Client: The target is an (S)-ureidoglycine aminohydrolase cupin domain-containing protein from Pseudomonadota.

Target sequence: MVSLDSFKDLAGIKMGAFKPKPTTLTEGQEESAQTLWSSPDGLTNIGVWECTPGRFTADRTSAGEYCHIIKGRATVRNEDGSTPREIGPGDLLVLPQGWKGEWEIHEHMRKLYVISPSS

Starting minibinder: SRKELQRIYDTVKRVIEEGNFNLQKSDEIIELLNRFGFKDEAKELSKITSVEGFKEAVKKLLKIFKEKLKQ

A model of the two together, with the target as the first chain:
């Protein structure tokens, strides 16, 4: 029998404690994440994430990420500065496996994320 | 510098001790090591394909950092 998981009210999920964003370029920037689901092999992870305003670098060498923005606004760009994308509530951002770049959070953000290696 | 070693030690230790460790967190540790000049260590960690093996290798590296901080 196949069990189905569902998660309601993503915008209202209570977040854990905020902690310093490890790769921040902005003093005092913090993040929080709440894992909702993990695949049996642990490679696919789904959750909600929040981050305070500021800049940070990010690396998706090992797994890509799909980001659905629930609140807030950010600019995301490639490591070399190219292809900036402005994202906000309701938007979907796809970070392919291998991507490296920078986020700038303009307004306190919450996103749904799906992190998974590509096929 | 000693201040940089303390910072990367504290930061990596916090990341590895978080629950629900995932591949984004392993990449984040490698990114931090490269930023602080530990490129050989980052390269060796990047070869590890299992989460458990990665975490064990990071714990060993943290012990080395801790010993250097005692000096």
């Amino acid at each position: 029998m196949v069990s189905l998981d569902s998660f309601k009210d993503l915008a209202g999920i209570k977040m854990g404690a905020f902690k310093p964003k490890p790769t921040t370029l902005t003093e005092g920037q913090e993040e929080s994440a709440q894992t909702l689901w993990s695949s049996p092999d642990g490679l696919t992870n789904i959750g909600v994430w929040e981050c305070t305003p500021g800049r940070f670098t990010a690396d998706r060498t090992s797994a890509g990420e799909y980001c659905h923005i629930i609140k807030g606004r950010a600019t995301v760009r490639n490591e070399d500065g190219s292809t900036p994308r402005e994202i906000g509530p309701g938007d979907l951002l796809v970070l392919p496996q291998g991507w490296k770049g920078e986020w700038e959070i303009h307004e306190h953000m919450r996103k749904l994320y799906v992190i998974s290696p590509s096929s | 510098s000693r201040k940089e070693l303390q910072r990367i030690y504290d930061t990596v230790k916090r990341v590895i001790e978080e629950g629900n460790f995932n591949l984004q967190k392993s990449d984040e540790i490698i990114e931090l090591l490269n930023r602080f000049g530990f490129k050989d260590e980052a390269k060796e960690l990047s070869k590890i394909t299992s989460v458990e093996g990665f975490k064990e290798a990071v714990k060993k590296l943290l012990k080395i950092f801790k010993e250097k901080l005692k000096q």

Consultant: Nothing here is measured in a lab; the structures and outcomes are all computed predictions.

Client: In the first round, does Asn22Met + Arg35Ser disrupt the binder's association with the target?

Consultant: Yes, predicted association is severely disrupted. In the parent sequence, the best design so far, loop residue Asn22 rests against target Asn45, and Arg35 in helix 2 hydrogen-bonds to target Thr57 and the Thr23 backbone. Serine is probably too short for those bonds, but the variant cannot be placed reliably, and either substitution could be responsible.

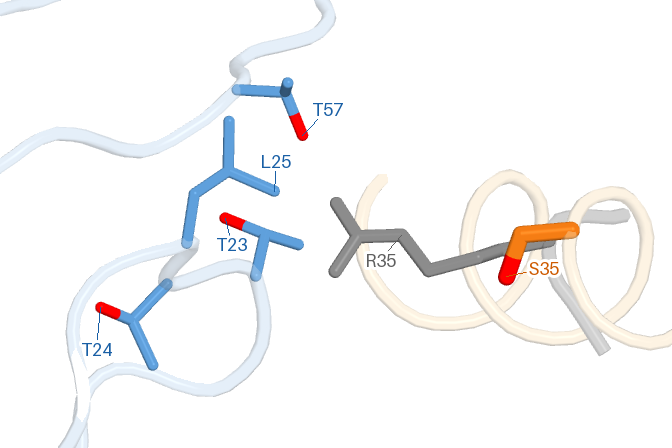
Arg35Ser is overlaid on the parent's pose, with the old side chain gray, the new one orange, and target Thr23, Thr24, Leu25 and Thr57 blue. Dashes in these pictures mark polar contacts in a single prediction; the text counts only contacts that most of the models share.

Client: True or false: compared with the parent sequence, Gln24Tyr changes binding very little.

Consultant: False; predicted binding deteriorates. Gln24 in helix 2 lies against target Ile115. Tyrosine keeps that contact and reaches target Asn45, but binder Asn20, Asn22 and Leu23 lose touch with target Thr35, Asn45 and Ser62, respectively. The ring may displace its neighbors.

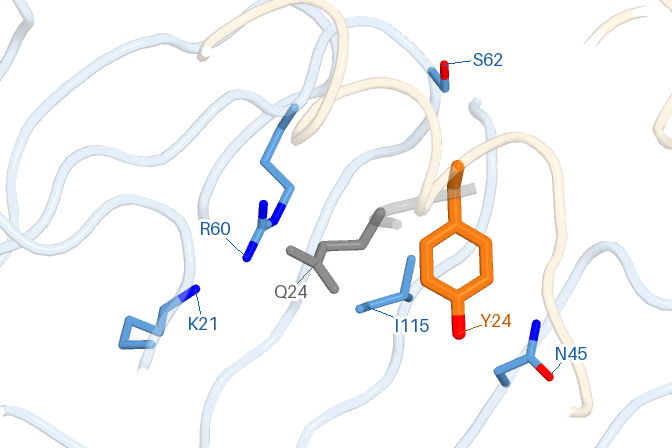
Gln24Tyr is shown with target Lys21, Asn45, Ser62 and Ile115.

Client: Predict the consequence of Asn22Leu for target engagement.

Consultant: Probably much weaker engagement, with no dependable bound arrangement. Leucine is close to asparagine in size but lacks its amide, which suggests that target Asn45 suits a polar partner or that the binder's loop needs asparagine for its shape.

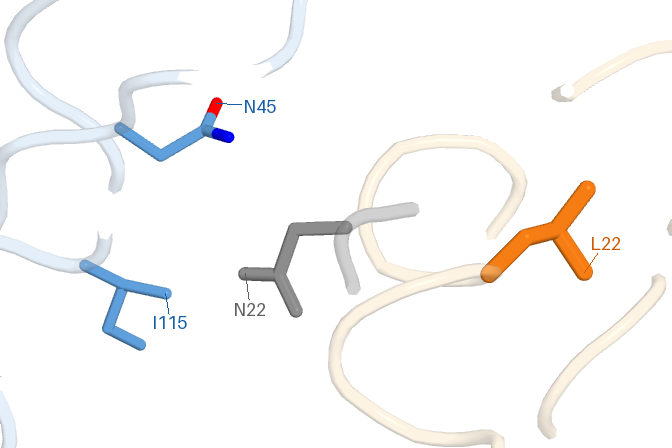
Asn22Leu is overlaid on the parent's pose beside target Asn45 and Ile115.

Client: Does Glu18Met disrupt association?

Consultant: Yes, modelled association suffers badly, and the binder's position becomes uncertain. Glu18 in helix 1 only grazes target Lys19. Losing a negative charge near that lysine may matter, but so faint a contact does not explain so large an effect.

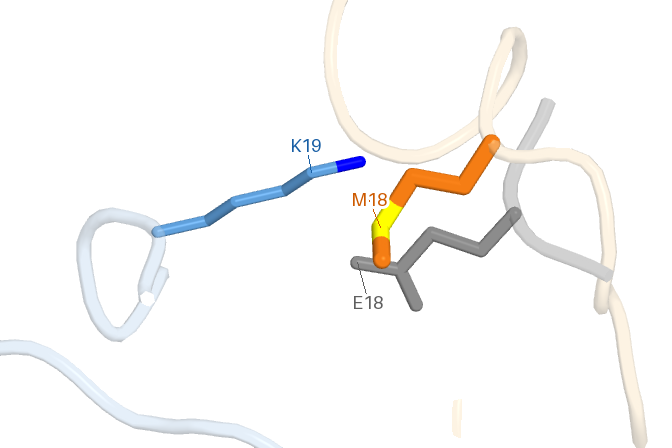
Glu18Met appears with target Lys19.

Client: True or false: Leu32Ala makes little difference to binding.

Consultant: False; computed binding deteriorates sharply. Leu32 in helix 2 nestles against target Pro22 and Thr23, whereas the variant finds no convincing fit. Alanine's methyl group is probably too small to cover the nonpolar proline ring.

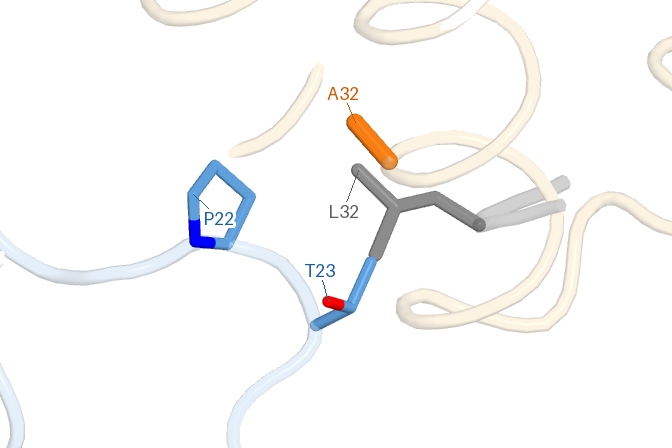
Leu32Ala is drawn with target Pro22 and Thr23.

Client: What should Leu23Ile + Arg35Gly do to engagement?

Consultant: Probably weaken it greatly, leaving no trustworthy placement. Leu23 in helix 2 sits among target Leu43, Ser62, Ala63 and Pro117, where isoleucine's earlier branching might fit poorly. Glycine removes the side chain that bonds to target Thr23 and Thr57 and can loosen a helix. The two effects cannot be separated here.

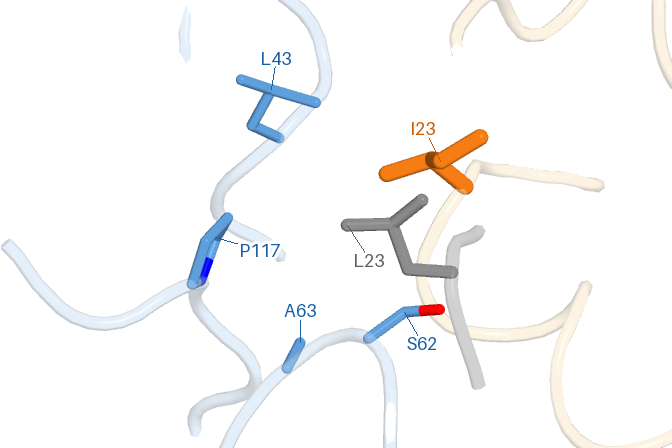
Leu23Ile is superimposed on the parent's pose with target Leu43, Ser62, Ala63 and Pro117.

Client: Does Arg14Trp + Glu28Tyr disrupt association?

Consultant: Yes, predicted association falls steeply, and no clear complex emerges. Arg14 in helix 1 hydrogen-bonds to the backbone of target Pro20. Glu28 in helix 2 forms a salt bridge with target Lys21 and leans on Pro22 and Thr23. Bulky, uncharged rings may serve either role poorly.

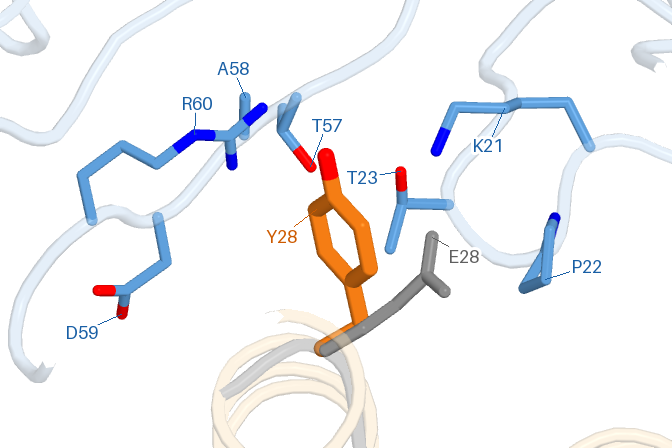
Glu28Tyr is laid onto the parent's pose near target Lys21, Pro22, Thr23 and Thr57 through Arg60.

Client: True or false: Leu23Met + Glu31His changes binding very little.

Consultant: False; expected binding is far poorer, and the new contacts are too uncertain to read. Binder Glu31 in helix 2 touches target Thr23 and hydrogen-bonds to Thr57, though it sits near the like-charged Asp59. Histidine may miss that bond, or methionine may fit leucine's site by target Leu43 less well.

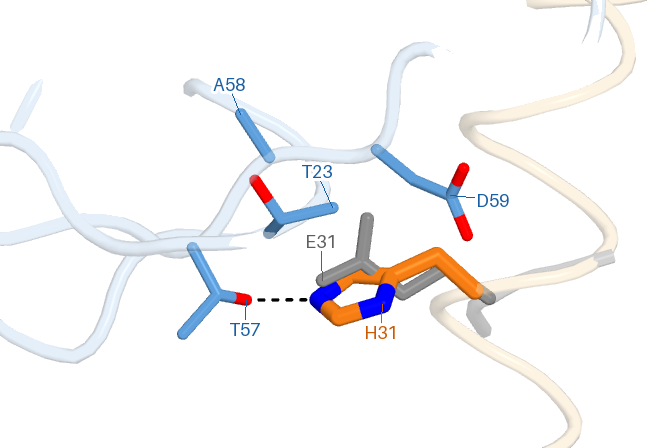
Binder Glu31His is shown with target Thr23, Thr57, Ala58 and Asp59.

Client: Predict the consequence of Gln24Trp for engagement.

Consultant: Probably stronger engagement, and this becomes the parent sequence. Tryptophan retains the contact with target Ile115 and plausibly covers that nonpolar side chain better. Tyrosine fares worse here, so a ring alone is not enough.

Helix 1 also changes partners. Binder Arg14 gains contact with target Lys19 and a salt bridge to target Glu31, while binder Glu18 pairs with Lys19. Binder Arg14, Val15 and Asn20 stop resting on target Pro20, Pro22 and Thr35, respectively. Some of the benefit may therefore be indirect.

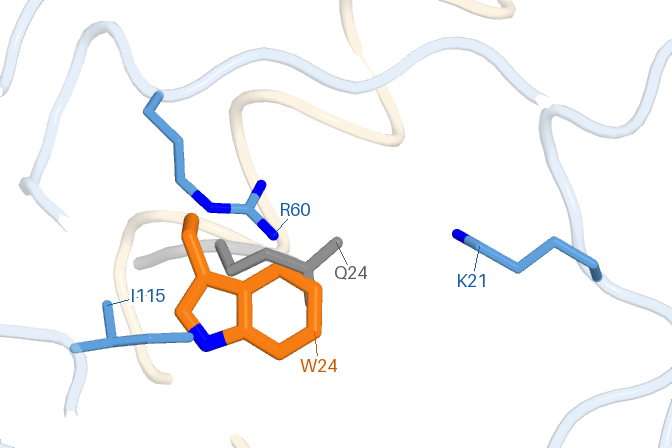
Gln24Trp appears with target Lys21, Arg60 and Ile115.

Client: Does Phe21Asn disrupt the new parent's association?

Consultant: Yes, it is predicted to do so severely. Loop residue Phe21 has no consistent target contact, while asparagine meets target Gly42 and bonds through its backbone to Asn45. Meanwhile, binder Glu31 loses target Ala58 and Asp59. The local gains do not explain the decline; perhaps phenylalanine supports the binder's own fold.

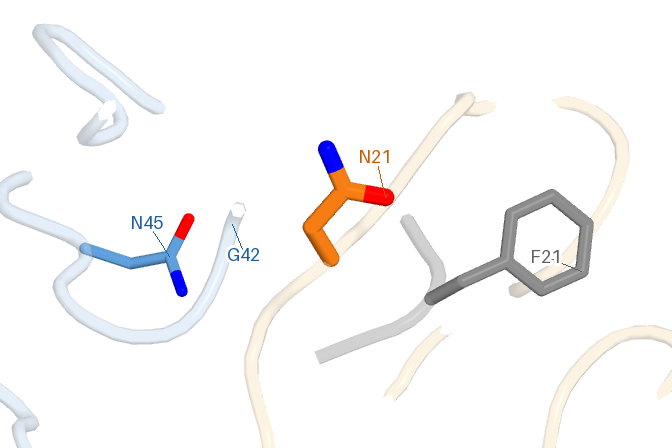
Phe21Asn is drawn with target Gly42 and Asn45.

Client: True or false: Glu28Trp leaves binding much as it is.

Consultant: False; modelled binding deteriorates greatly. Tryptophan still touches target Pro22 but gives up Thr23 and the Lys21 salt bridge, and binder Asp27 sits less closely against target Thr61. Relieving possible repulsion from target Glu31 apparently does not compensate.

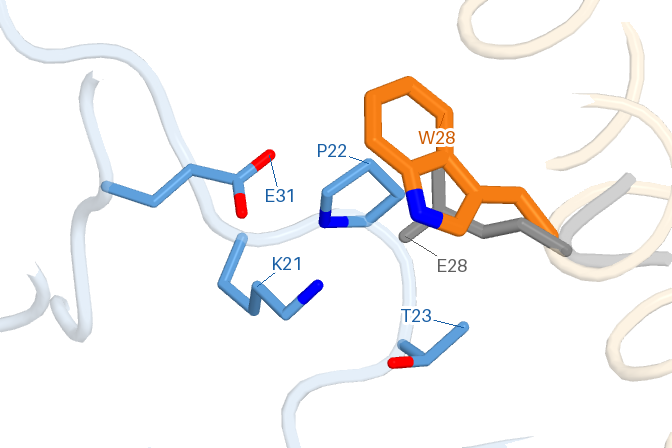
Glu28Trp is shown with target Lys21, Pro22, Thr23 and Glu31.

Client: What do you predict for engagement with Glu28Val?

Consultant: Probably much weaker engagement. Valine also keeps only target Pro22. Binder Val15 regains that proline, but Arg14 loses target Lys19 and Glu31, and Asn22 loses target Asn45. With both large and small nonpolar replacements faring badly, the bridge to target Lys21 looks important.

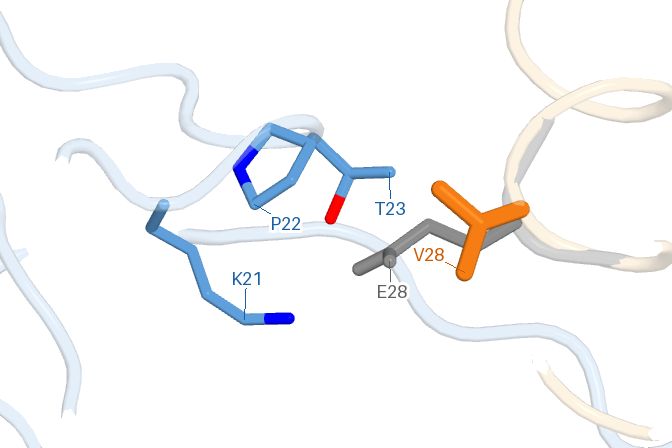
Glu28Val appears with target Lys21, Pro22 and Thr23.

Client: Does Asp27Ala + Glu28Ala disrupt association?

Consultant: Yes, computed association is heavily disrupted, with no settled binding position. Asp27 in helix 2 lies against target Asp59 and hydrogen-bonds to the Thr61 and Ser62 backbone and the Ser62 side chain. Alanines can supply neither these bonds nor the bridge to target Lys21, though losing Glu28 alone might account for the result.

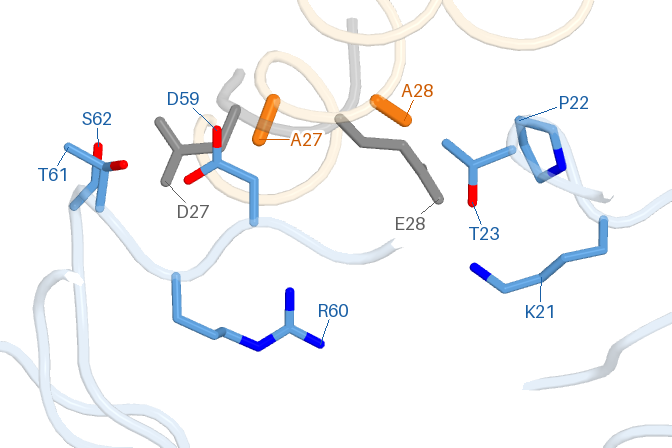
Asp27Ala + Glu28Ala is drawn with target Lys21 through Thr23 and Asp59 through Ser62.

Client: True or false: Asp27Lys changes binding very little.

Consultant: True, as predicted, and the parent sequence keeps Asp27. Lysine touches target Asp59 and hydrogen-bonds to Thr61, but drops the bonds to Ser62. Binder Asn22 and Glu31 also lose target Asn45 and Thr57, respectively. A more suitable charge beside Asp59 may offset these losses.

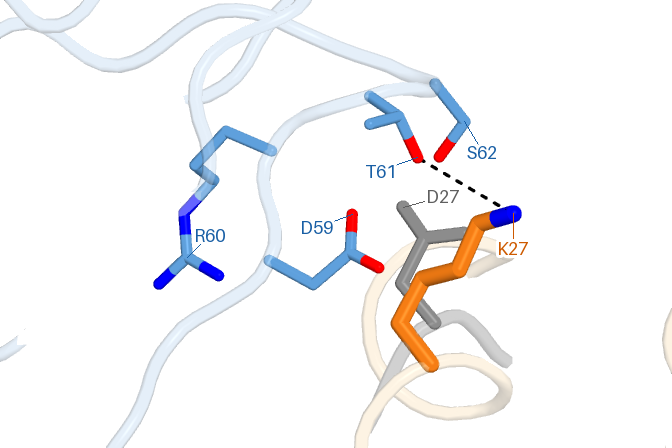
Asp27Lys is shown with target Asp59, Arg60, Thr61 and Ser62.

Client: Predict the consequence of Arg14Lys + Leu32Val for engagement.

Consultant: Probably far weaker engagement. Arg14 reaches target Lys19, the Pro20 backbone and Glu31, whereas lysine merely brushes Pro20. Valine holds target Pro22 but loses Thr23, and binder Glu18 no longer pairs with Lys19. Both substitutions preserve chemical class, so reach and shape seem to matter at one or both sites.

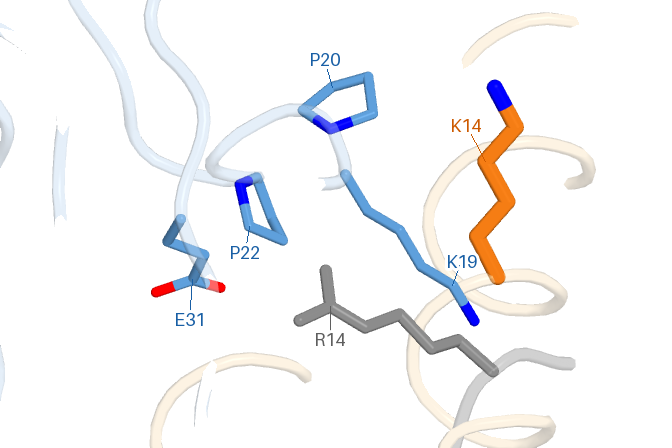
Arg14Lys appears with target Lys19, Pro20, Pro22 and Glu31.

Client: Does Arg7Ser + Glu31Asp disrupt association?

Consultant: Yes, a large loss is predicted. Arg7 in helix 1 hydrogen-bonds to the backbone of target Pro22 and Thr24; serine makes no lasting contact. Binder Asp31 keeps the bond to target Thr57 and stays beside Asp59, but loses Ala58. The salt bridges from binder Arg14 and Glu18 also disappear. Either shortened side chain could be the cause.

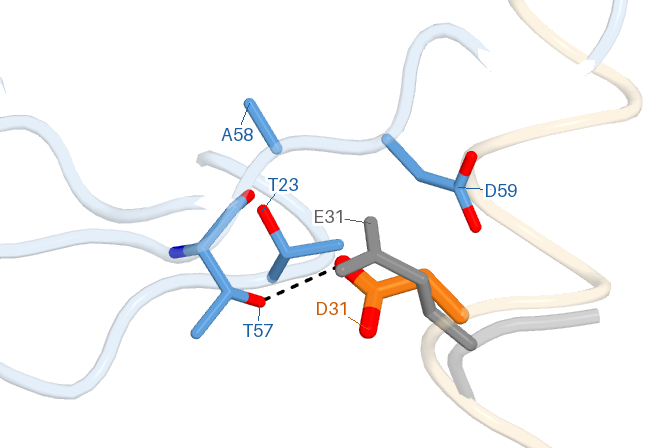
Binder Glu31Asp is drawn with target Thr23, Thr57, Ala58 and Asp59.

Client: True or false: Arg35Asn has little effect on binding.

Consultant: False; predicted binding deteriorates. Arginine hydrogen-bonds to target Thr57 and the backbone of Thr23 and Thr24. Asparagine maintains none of this, and binder Glu31 loses contact with target Asp59. Although polar, asparagine seems too short to span the gap.

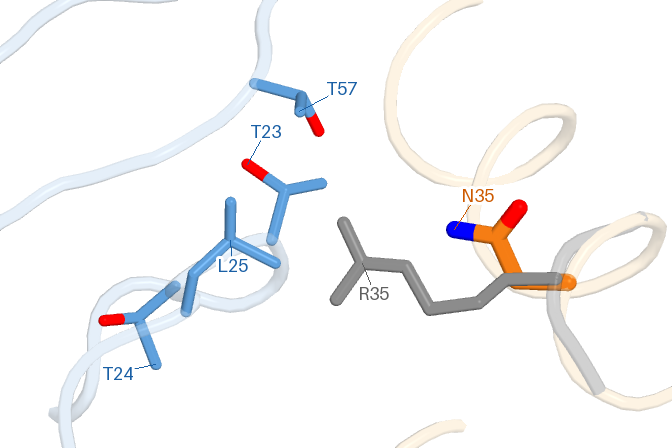
Arg35Asn is shown with target Thr23, Thr24, Leu25 and Thr57.

Client: How should Glu31Gln + Val51Ile affect engagement?

Consultant: Probably strengthen it, and both substitutions enter the parent sequence. Binder Gln31 keeps the bond to target Thr57 and adds one to the Ala58 backbone, while letting go of Thr23. Its neutral amide can donate hydrogen bonds and may sit more comfortably beside target Asp59. In helix 4, Val51 only skims target Asp41, Gly42 and Leu43, whereas the larger isoleucine settles against Gly42. Neither substitution appears alone, so neither can take the credit.

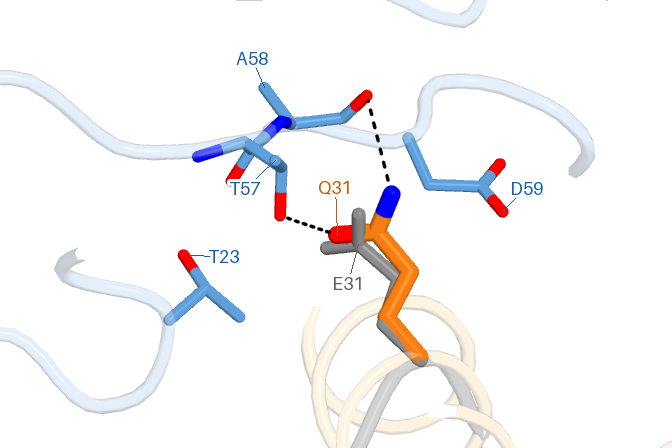
Binder Glu31Gln appears with target Thr23, Thr57, Ala58 and Asp59.

Client: Does Thr11Tyr disrupt association?

Consultant: No, predicted association is essentially unaffected, and Thr11 stays. Either side chain in helix 1 rests on target Pro22. Binder Gln31 gains target Thr23, while binder Glu28 loses Pro22 and its proximity to target Glu31. These shifts may cancel out.

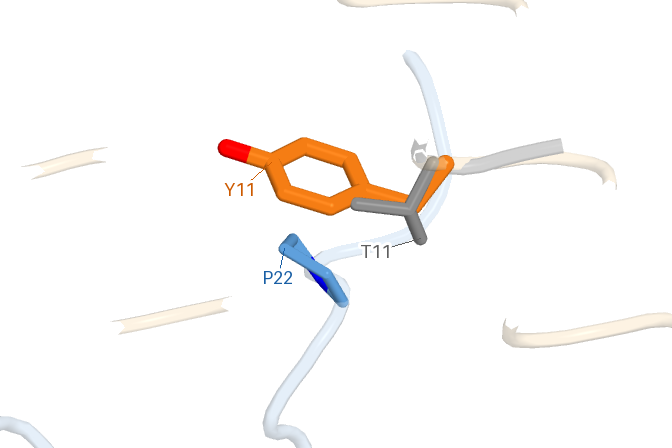
Thr11Tyr is drawn with target Pro22.

Client: Which design comes out best overall?

Consultant: The one carrying Gln24Trp + Glu31Gln + Val51Ile. Its predicted binding is far better than the starting design's, and its interface is modelled with confidence.

Its sequence is: SRKELQRIYDTVKRVIEEGNFNLWKSDEIIQLLNRFGFKDEAKELSKITSIEGFKEAVKKLLKIFKEKLKQ

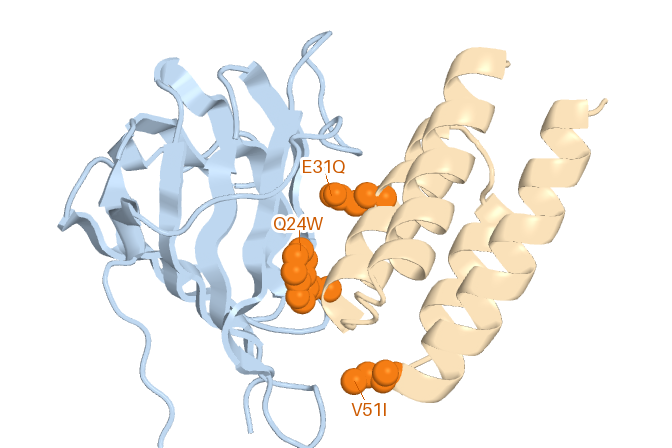
The whole final complex shows the target in pale blue and the binder in pale orange, with side chains that differ from the start as orange spheres.

Client: What does this target want from a binder?

Consultant: The predictions favor a close fit around the target loop from Lys19 to Thr24. Binder arginines at 7, 14 and 35 reach its backbone, with Arg14 also pairing with target Glu31. Binder Glu18 and Glu28 match target Lys19 and Lys21, and Leu32 covers target Pro22.

Beyond that loop, they favor binder Trp24 against target Ile115 and Asn22 bonding to target Asn45. They also favor, as a pair, neutral Gln31 along target Thr57 to Asp59 and Ile51 against target Gly42. There is some freedom at binder position 27, which accepts aspartate or lysine, and at 11, which accepts threonine or tyrosine.

In the binder, the predictions argue against nonpolar replacements at 18, 22 or 28, tyrosine at 24, and shortening Leu32 or Arg35. Keeping Arg7, Arg14 and Leu23 is prudent, though that evidence comes only from paired substitutions. They also favor keeping Phe21, even though it has no regular partner on the target.